User: The target is large ribosomal subunit protein uL24 from Sulfurovum sp.

Target sequence: MATKFKIKKGDQVMVIAGDDKGKTGEVLQVLPKKEAVIVAGCKMAKKAIKPSEQNKEGGFANAEMPIHISNVKKVEA

Starting nanobody, numbered sequentially along the chain: QLQLVESGGGLVQAGGSMRLSCAASRNVDDYQVGWHRQAPGKQRELVAKIIGSYIEAADSVKGRFTISRDNTKNTVYLQMNSLKVEDTAVYYCAALDLEGMESYWGQGTQVTVSS

Model: All structures and binding outcomes here come from computed models of the complex, not from measurements.

User: The first step mutates the binder from K to R at position 49 and Y to I at position 54. What happens?

Model: In CDR2, K49 forms a salt bridge with target E64 and a hydrogen bond to the target's N62 backbone, while Y54 rests on target L28. The variant ranks about level, so the starting design remains the reference. It has no reliable pose from which to read contacts.

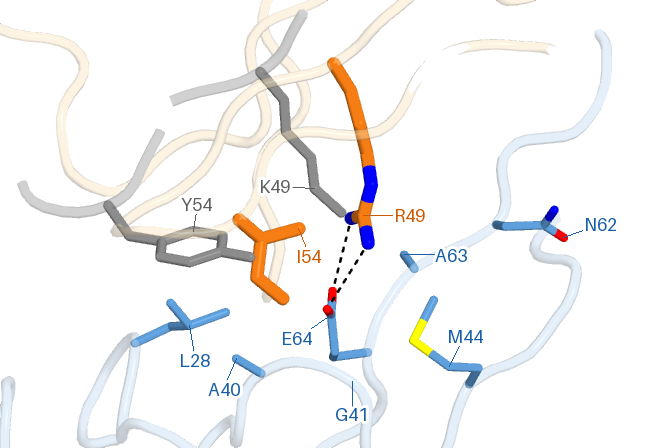
K to R at position 49 and Y to I at position 54 near target L28, N62 and E64, with old side chains gray, new ones orange and target residues blue. These views use one predicted model apiece and draw its polar contacts as dashes; the discussion ignores those that don't recur across predictions.

User: What about G to Y at position 34 and S to Y at position 103?

Model: G34 in CDR1 grazes target F60, and S103 in CDR3 hydrogen-bonds with target S52 and G59. This pair ranks lower. Its placement is uncertain, but either tyrosine may be too bulky.

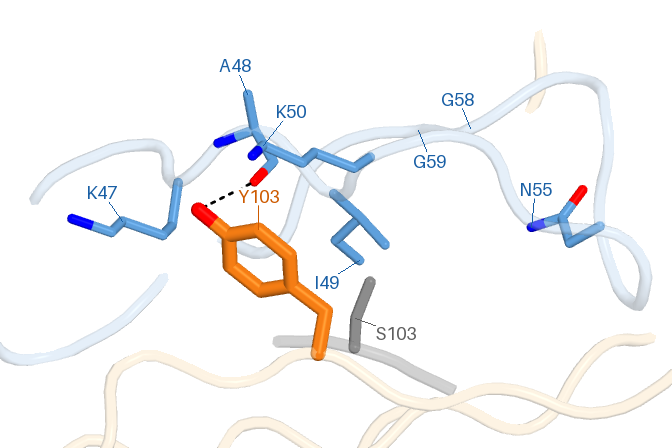
S to Y at position 103, near target I49, K50 and G59.

User: And S to H at position 53 with E to R at position 102?

Model: S53 has no stable contact, and E102 only brushes target I49 and K50. The design is predicted to bind better and becomes the reference. Neither new residue holds a contact, but framework H36 gains a hydrogen bond to the target's A61 backbone, and framework L46 meets target N62. Removing a negative charge may suit this lysine-rich target.

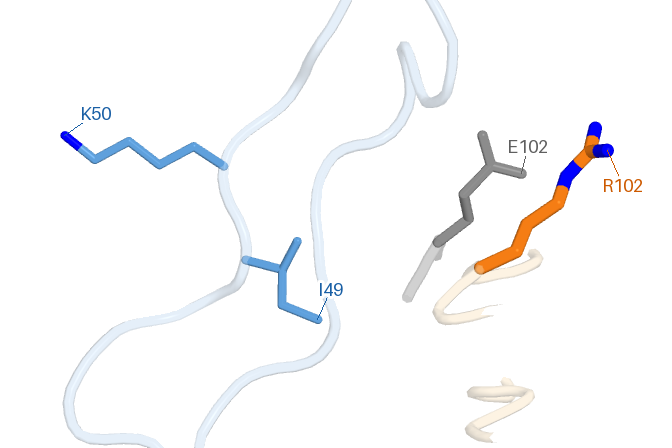
E to R at position 102, beside target I49 and K50.

User: Next, G to L at position 34 and E to Y at position 99?

Model: G34 skims target F60, while E99 lies against target L31 and K33, bonding to the latter's backbone. The variant underperforms in silico. L34 reaches target N62 and Y99 covers target L31, K33 and K34, but the pose shifts and binder H36 loses target F60 and A61. Added bulk may displace the binder.

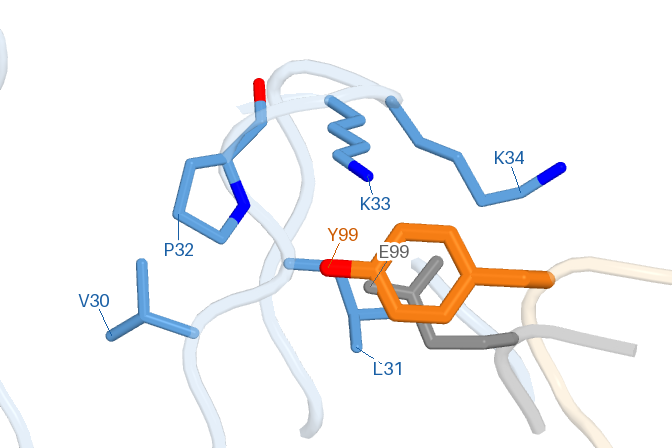
E to Y at position 99, near target L31, K33 and K34.

User: How do G to T at position 100 and S to D at position 103 fare?

Model: G100 has no lasting contact, and S103 here bonds to the target's G58 backbone. The rank hardly changes, and the reference stays. T100 is also unengaged, while D103 bonds to the target's F60 backbone, perhaps an even trade.

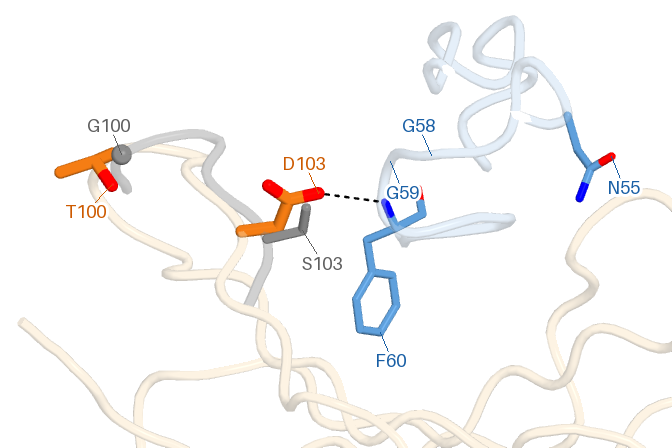
S to D at position 103 and G to T at position 100, with target G58 and F60.

User: What follows from D to E at position 29 and L to E at position 96?

Model: D29 makes a salt bridge with target K9, and L96 leans on target F60. Predicted binding is far worse, with no dependable pose. Burying a carboxylate against the phenyl ring is a likely cause, though neither mutation is tested alone.

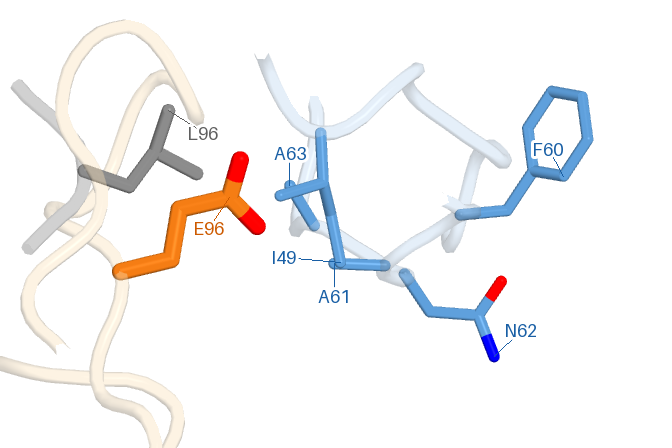
L to E at position 96, near target I49 and F60.

User: And L to H at position 98 with M to L at position 101?

Model: L98 nestles among target L31, I38 and P66, and M101 touches target M65. These rank lower. H98 keeps those neighbours and bonds to the target's E64 backbone, but L101 disengages, and the salt bridge from binder D30 to target K9 disappears. The losses may outweigh the new bond.

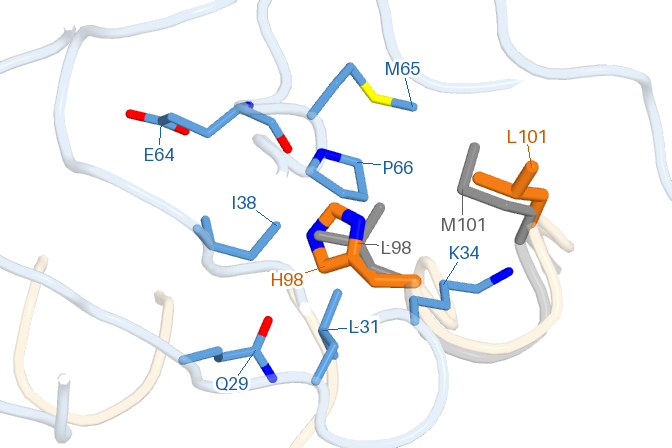
L to H at position 98 and M to L at position 101, with target L31, I38, M65 and P66.

User: What of Y to M at position 54 and G to E at position 100?

Model: Y54 covers target L28 and A40, while G100 has no steady partner. The pair outperforms the reference in silico and replaces it. M54 keeps the same partners, E100 stays free, and binder H53 now touches target E26. These small differences do not clearly explain the gain.

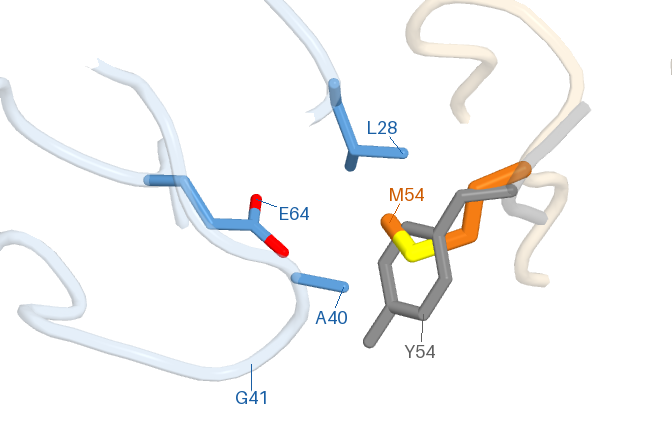
Y to M at position 54, beside target L28 and A40.

User: What does A to V at position 95 do alone?

Model: A95 makes only glancing contact with target F60. Valine is predicted to bind worse. It has no stable contact, although binder Q32 gains one with target A63. A branched side chain may disturb the base of CDR3.

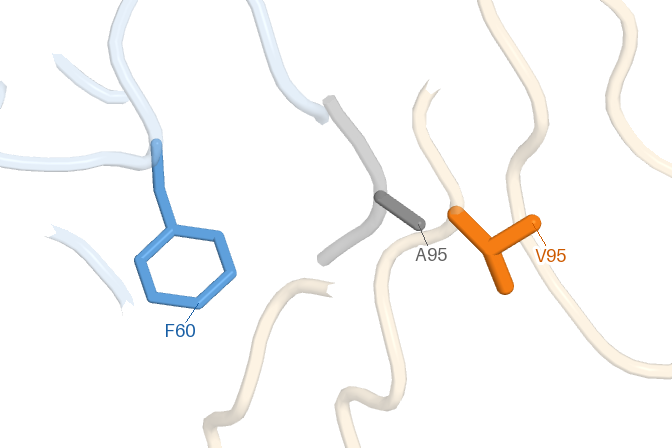
A to V at position 95, near target F60.

User: How about I to P at position 51 and R to Y at position 102?

Model: I51 sits against target L28, Q29 and E64, and R102 now meets target S52. This step ranks far lower and yields no trustworthy pose. Proline may distort the CDR2 backbone, but the tyrosine could also contribute.

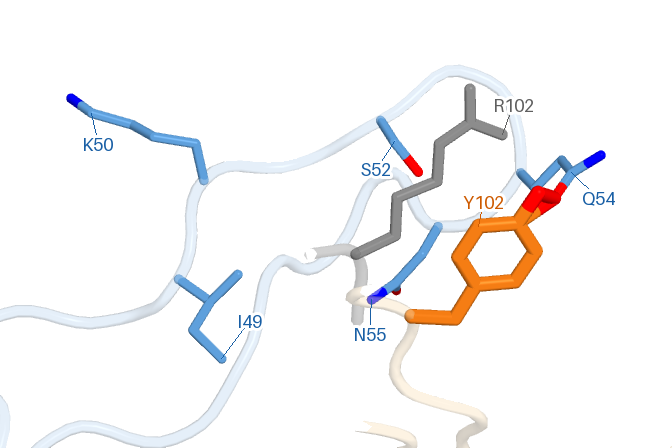
R to Y at position 102, near target K50 and S52.

User: And D to T at position 29 with R to S at position 102?

Model: D29 pairs with target K9, and R102 touches target S52. Predicted binding is about the same, so neither mutation is kept. T29 loses the salt bridge while S102 retains its contact, suggesting that this bridge is dispensable.

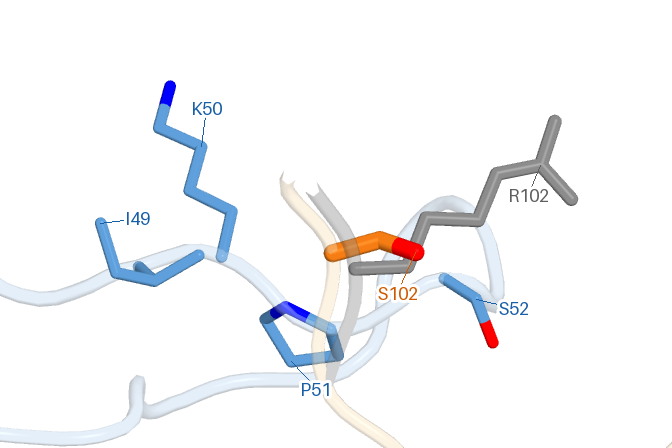
R to S at position 102, beside target P51 and S52.

User: What about I to L at position 51?

Model: I51 contacts target L28, Q29 and E64. Leucine underperforms in silico by a wide margin. It touches target L28 and I38, while binder L46 loses target A61 and binder H53 loses target E26. Different branching may unsettle the neighbouring contacts, though that hardly explains so large a drop.

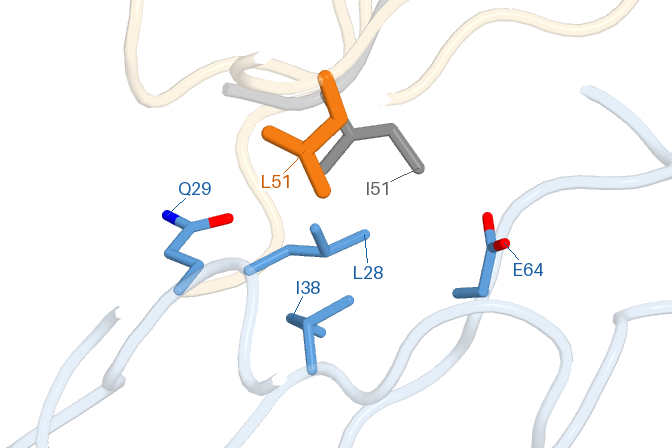
I to L at position 51, among target L28, Q29, I38 and E64.

User: And G to E at position 34?

Model: G34 lies just within reach of target F60. The mutant ranks far lower and cannot be placed reliably. Together with the tyrosine and leucine variants, this suggests there is little room for a side chain here.

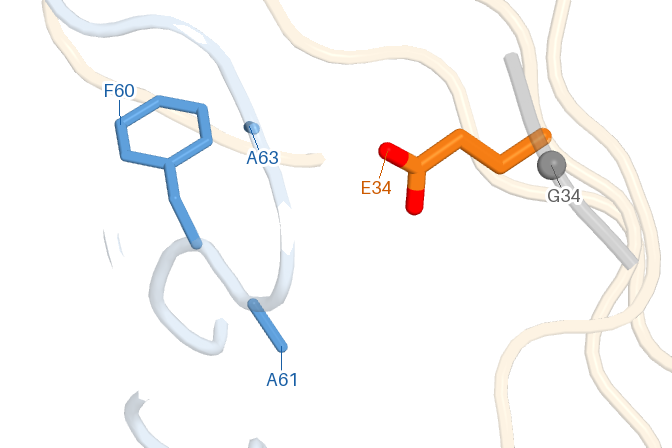
G to E at position 34, near target F60, A61 and A63.

User: Now M to Y at position 54, L to Y at position 98 and Y to N at position 104?

Model: M54 touches target L28 and A40, L98 meets target L31, I38 and P66, and Y104 rests on target S52. The trio ranks higher and becomes the reference. Y54 and Y98 keep those partners, Y98 adds a hydrogen bond to the target's E64 backbone, and N104 bonds to target S52. Adding polar bonds while preserving packing may help, but no single mutation can be credited.

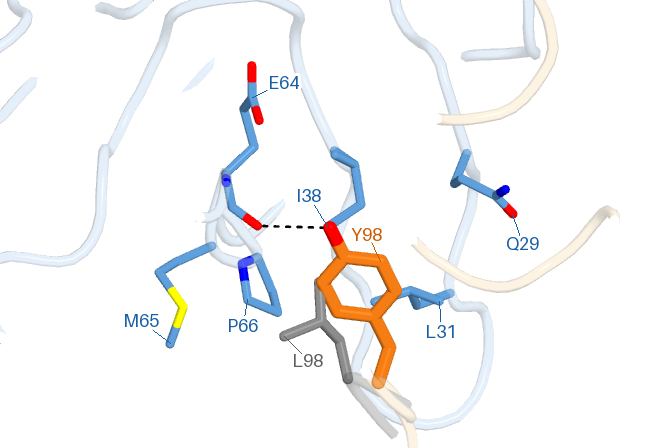
L to Y at position 98, among target L31, I38, E64 and P66.

User: What about I to S at position 51, H to K at position 53 and M to F at position 101?

Model: I51 adjoins target L28, Q29 and E64, H53 hydrogen-bonds to target E26, and M101 covers target M65 and P66. The combination is predicted to bind worse. F101 keeps its partners, but S51 retains only target L28 and K53 disengages, so the thinner CDR2 contact may be responsible.

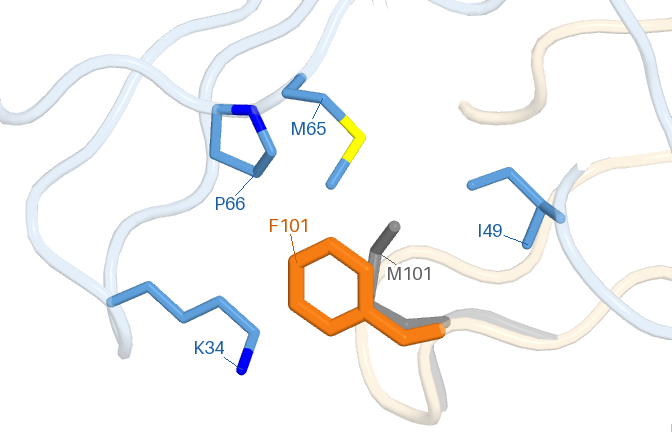
M to F at position 101, beside target M65 and P66.

User: And Y to W at position 54 with S to N at position 103?

Model: Y54 lies on target L28 and A40, while S103 now hydrogen-bonds with the target backbone at I49, K50 and S52 and touches target F60. The result ranks far lower. W54 keeps its partners, but N103 bonds only to the target's G59 backbone, the pose moves, and binder H36 loses target F60 and A61. Serine probably fits this loop more closely.

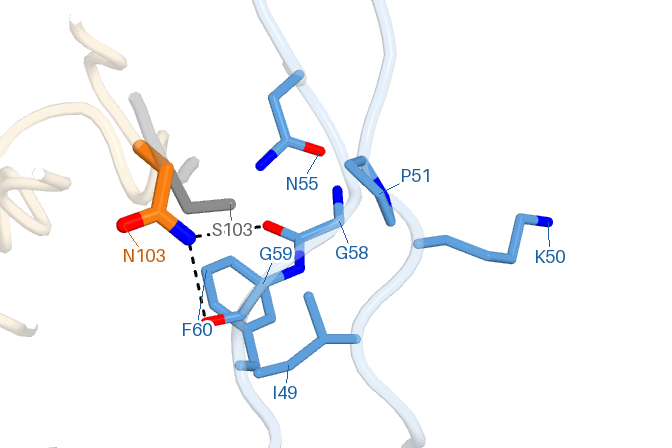
S to N at position 103, near target I49, K50 and G59.

User: How do Q to Y at position 32, A to W at position 95 and M to F at position 101 fare?

Model: Q32 meets target F60 and A63, A95 grazes target F60, and M101 touches target M65 and P66. The set underperforms heavily in silico. Those contacts persist, but the binder shifts, separating its H36 from target F60 and A61 and its R44 from target E57. The larger rings may pry the framework away.

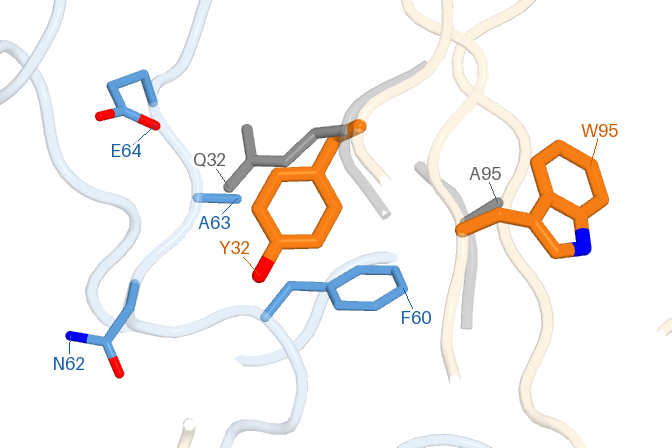
Q to Y at position 32 and A to W at position 95, near target F60 and A63.

User: What of A to I at position 95, R to Q at position 102 and S to E at position 103?

Model: A95 brushes target F60, R102 lines target K50, P51 and S52, and S103 bonds to that loop's backbone. Predicted binding is much worse. I95 and Q102 hold no contacts, and E103 bonds instead to target N55 and the F60 backbone. Losing the original loop bonds is a plausible cost, as is branching at position 95.

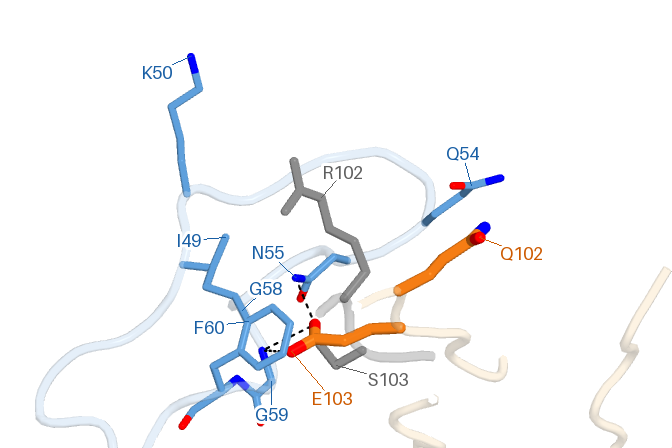
S to E at position 103 and R to Q at position 102, near target K50, N55 and F60.

User: And I to L at position 51, on the current reference?

Model: I51 still touches target L28, Q29 and E64. This time leucine ranks higher and is kept. It again meets target L28 and I38, but now binder Q32 bonds to target E64, binder E99 bonds through its backbone to target K34, and binder E56 no longer sits near the like charge of target E64. The reversal suggests that leucine's fit depends on the intervening mutations at positions 54, 98 and 104.

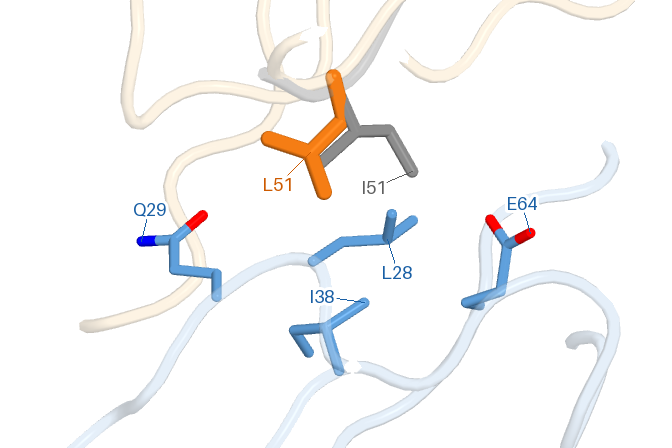
I to L at position 51, with target L28, Q29, I38 and E64.

User: Which design is best overall?

Model: That latest reference, which ranks far higher than the start. It carries L51, H53, Y98, E100, R102 and N104.

Its sequence: QLQLVESGGGLVQAGGSMRLSCAASRNVDDYQVGWHRQAPGKQRELVAKILGHYIEAADSVKGRFTISRDNTKNTVYLQMNSLKVEDTAVYYCAALDYEEMRSNWGQGTQVTVSS

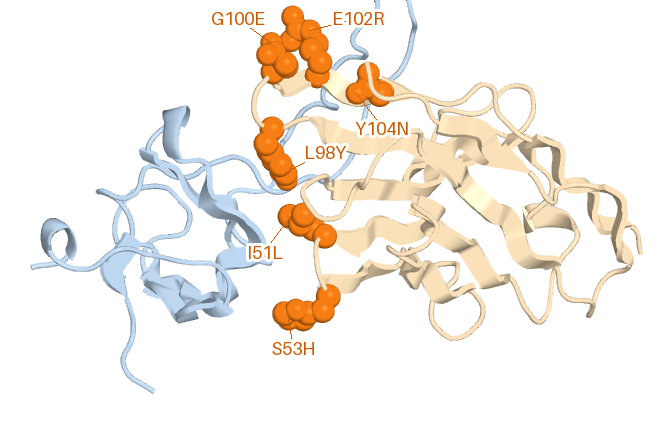
The final complex, with the target pale blue, the binder pale orange and side chains differing from the start as orange spheres.

User: What does this target want from a binder?

Model: The predictions favor enclosing target F60 with binder Q32, H36, A94, L96 and W105. They also favor hydrophobic or aromatic side chains at binder positions 51, 54, 98 and 101, covering target L28, L31, I38, M65 and P66. Whether isoleucine or leucine suits position 51 depends on the rest of the binder.

Polar contacts surround this packing. Binder K49 pairs with target E64, D30 with target K9 and H53 with target E26, while the compact S103 and N104 hydrogen-bond to the target loop from I49 to S52.

The models favor keeping binder G34 and A95 small. They also argue against charge at 96, proline or serine at 51 and bulky replacements at 103, although that evidence comes from combined mutations.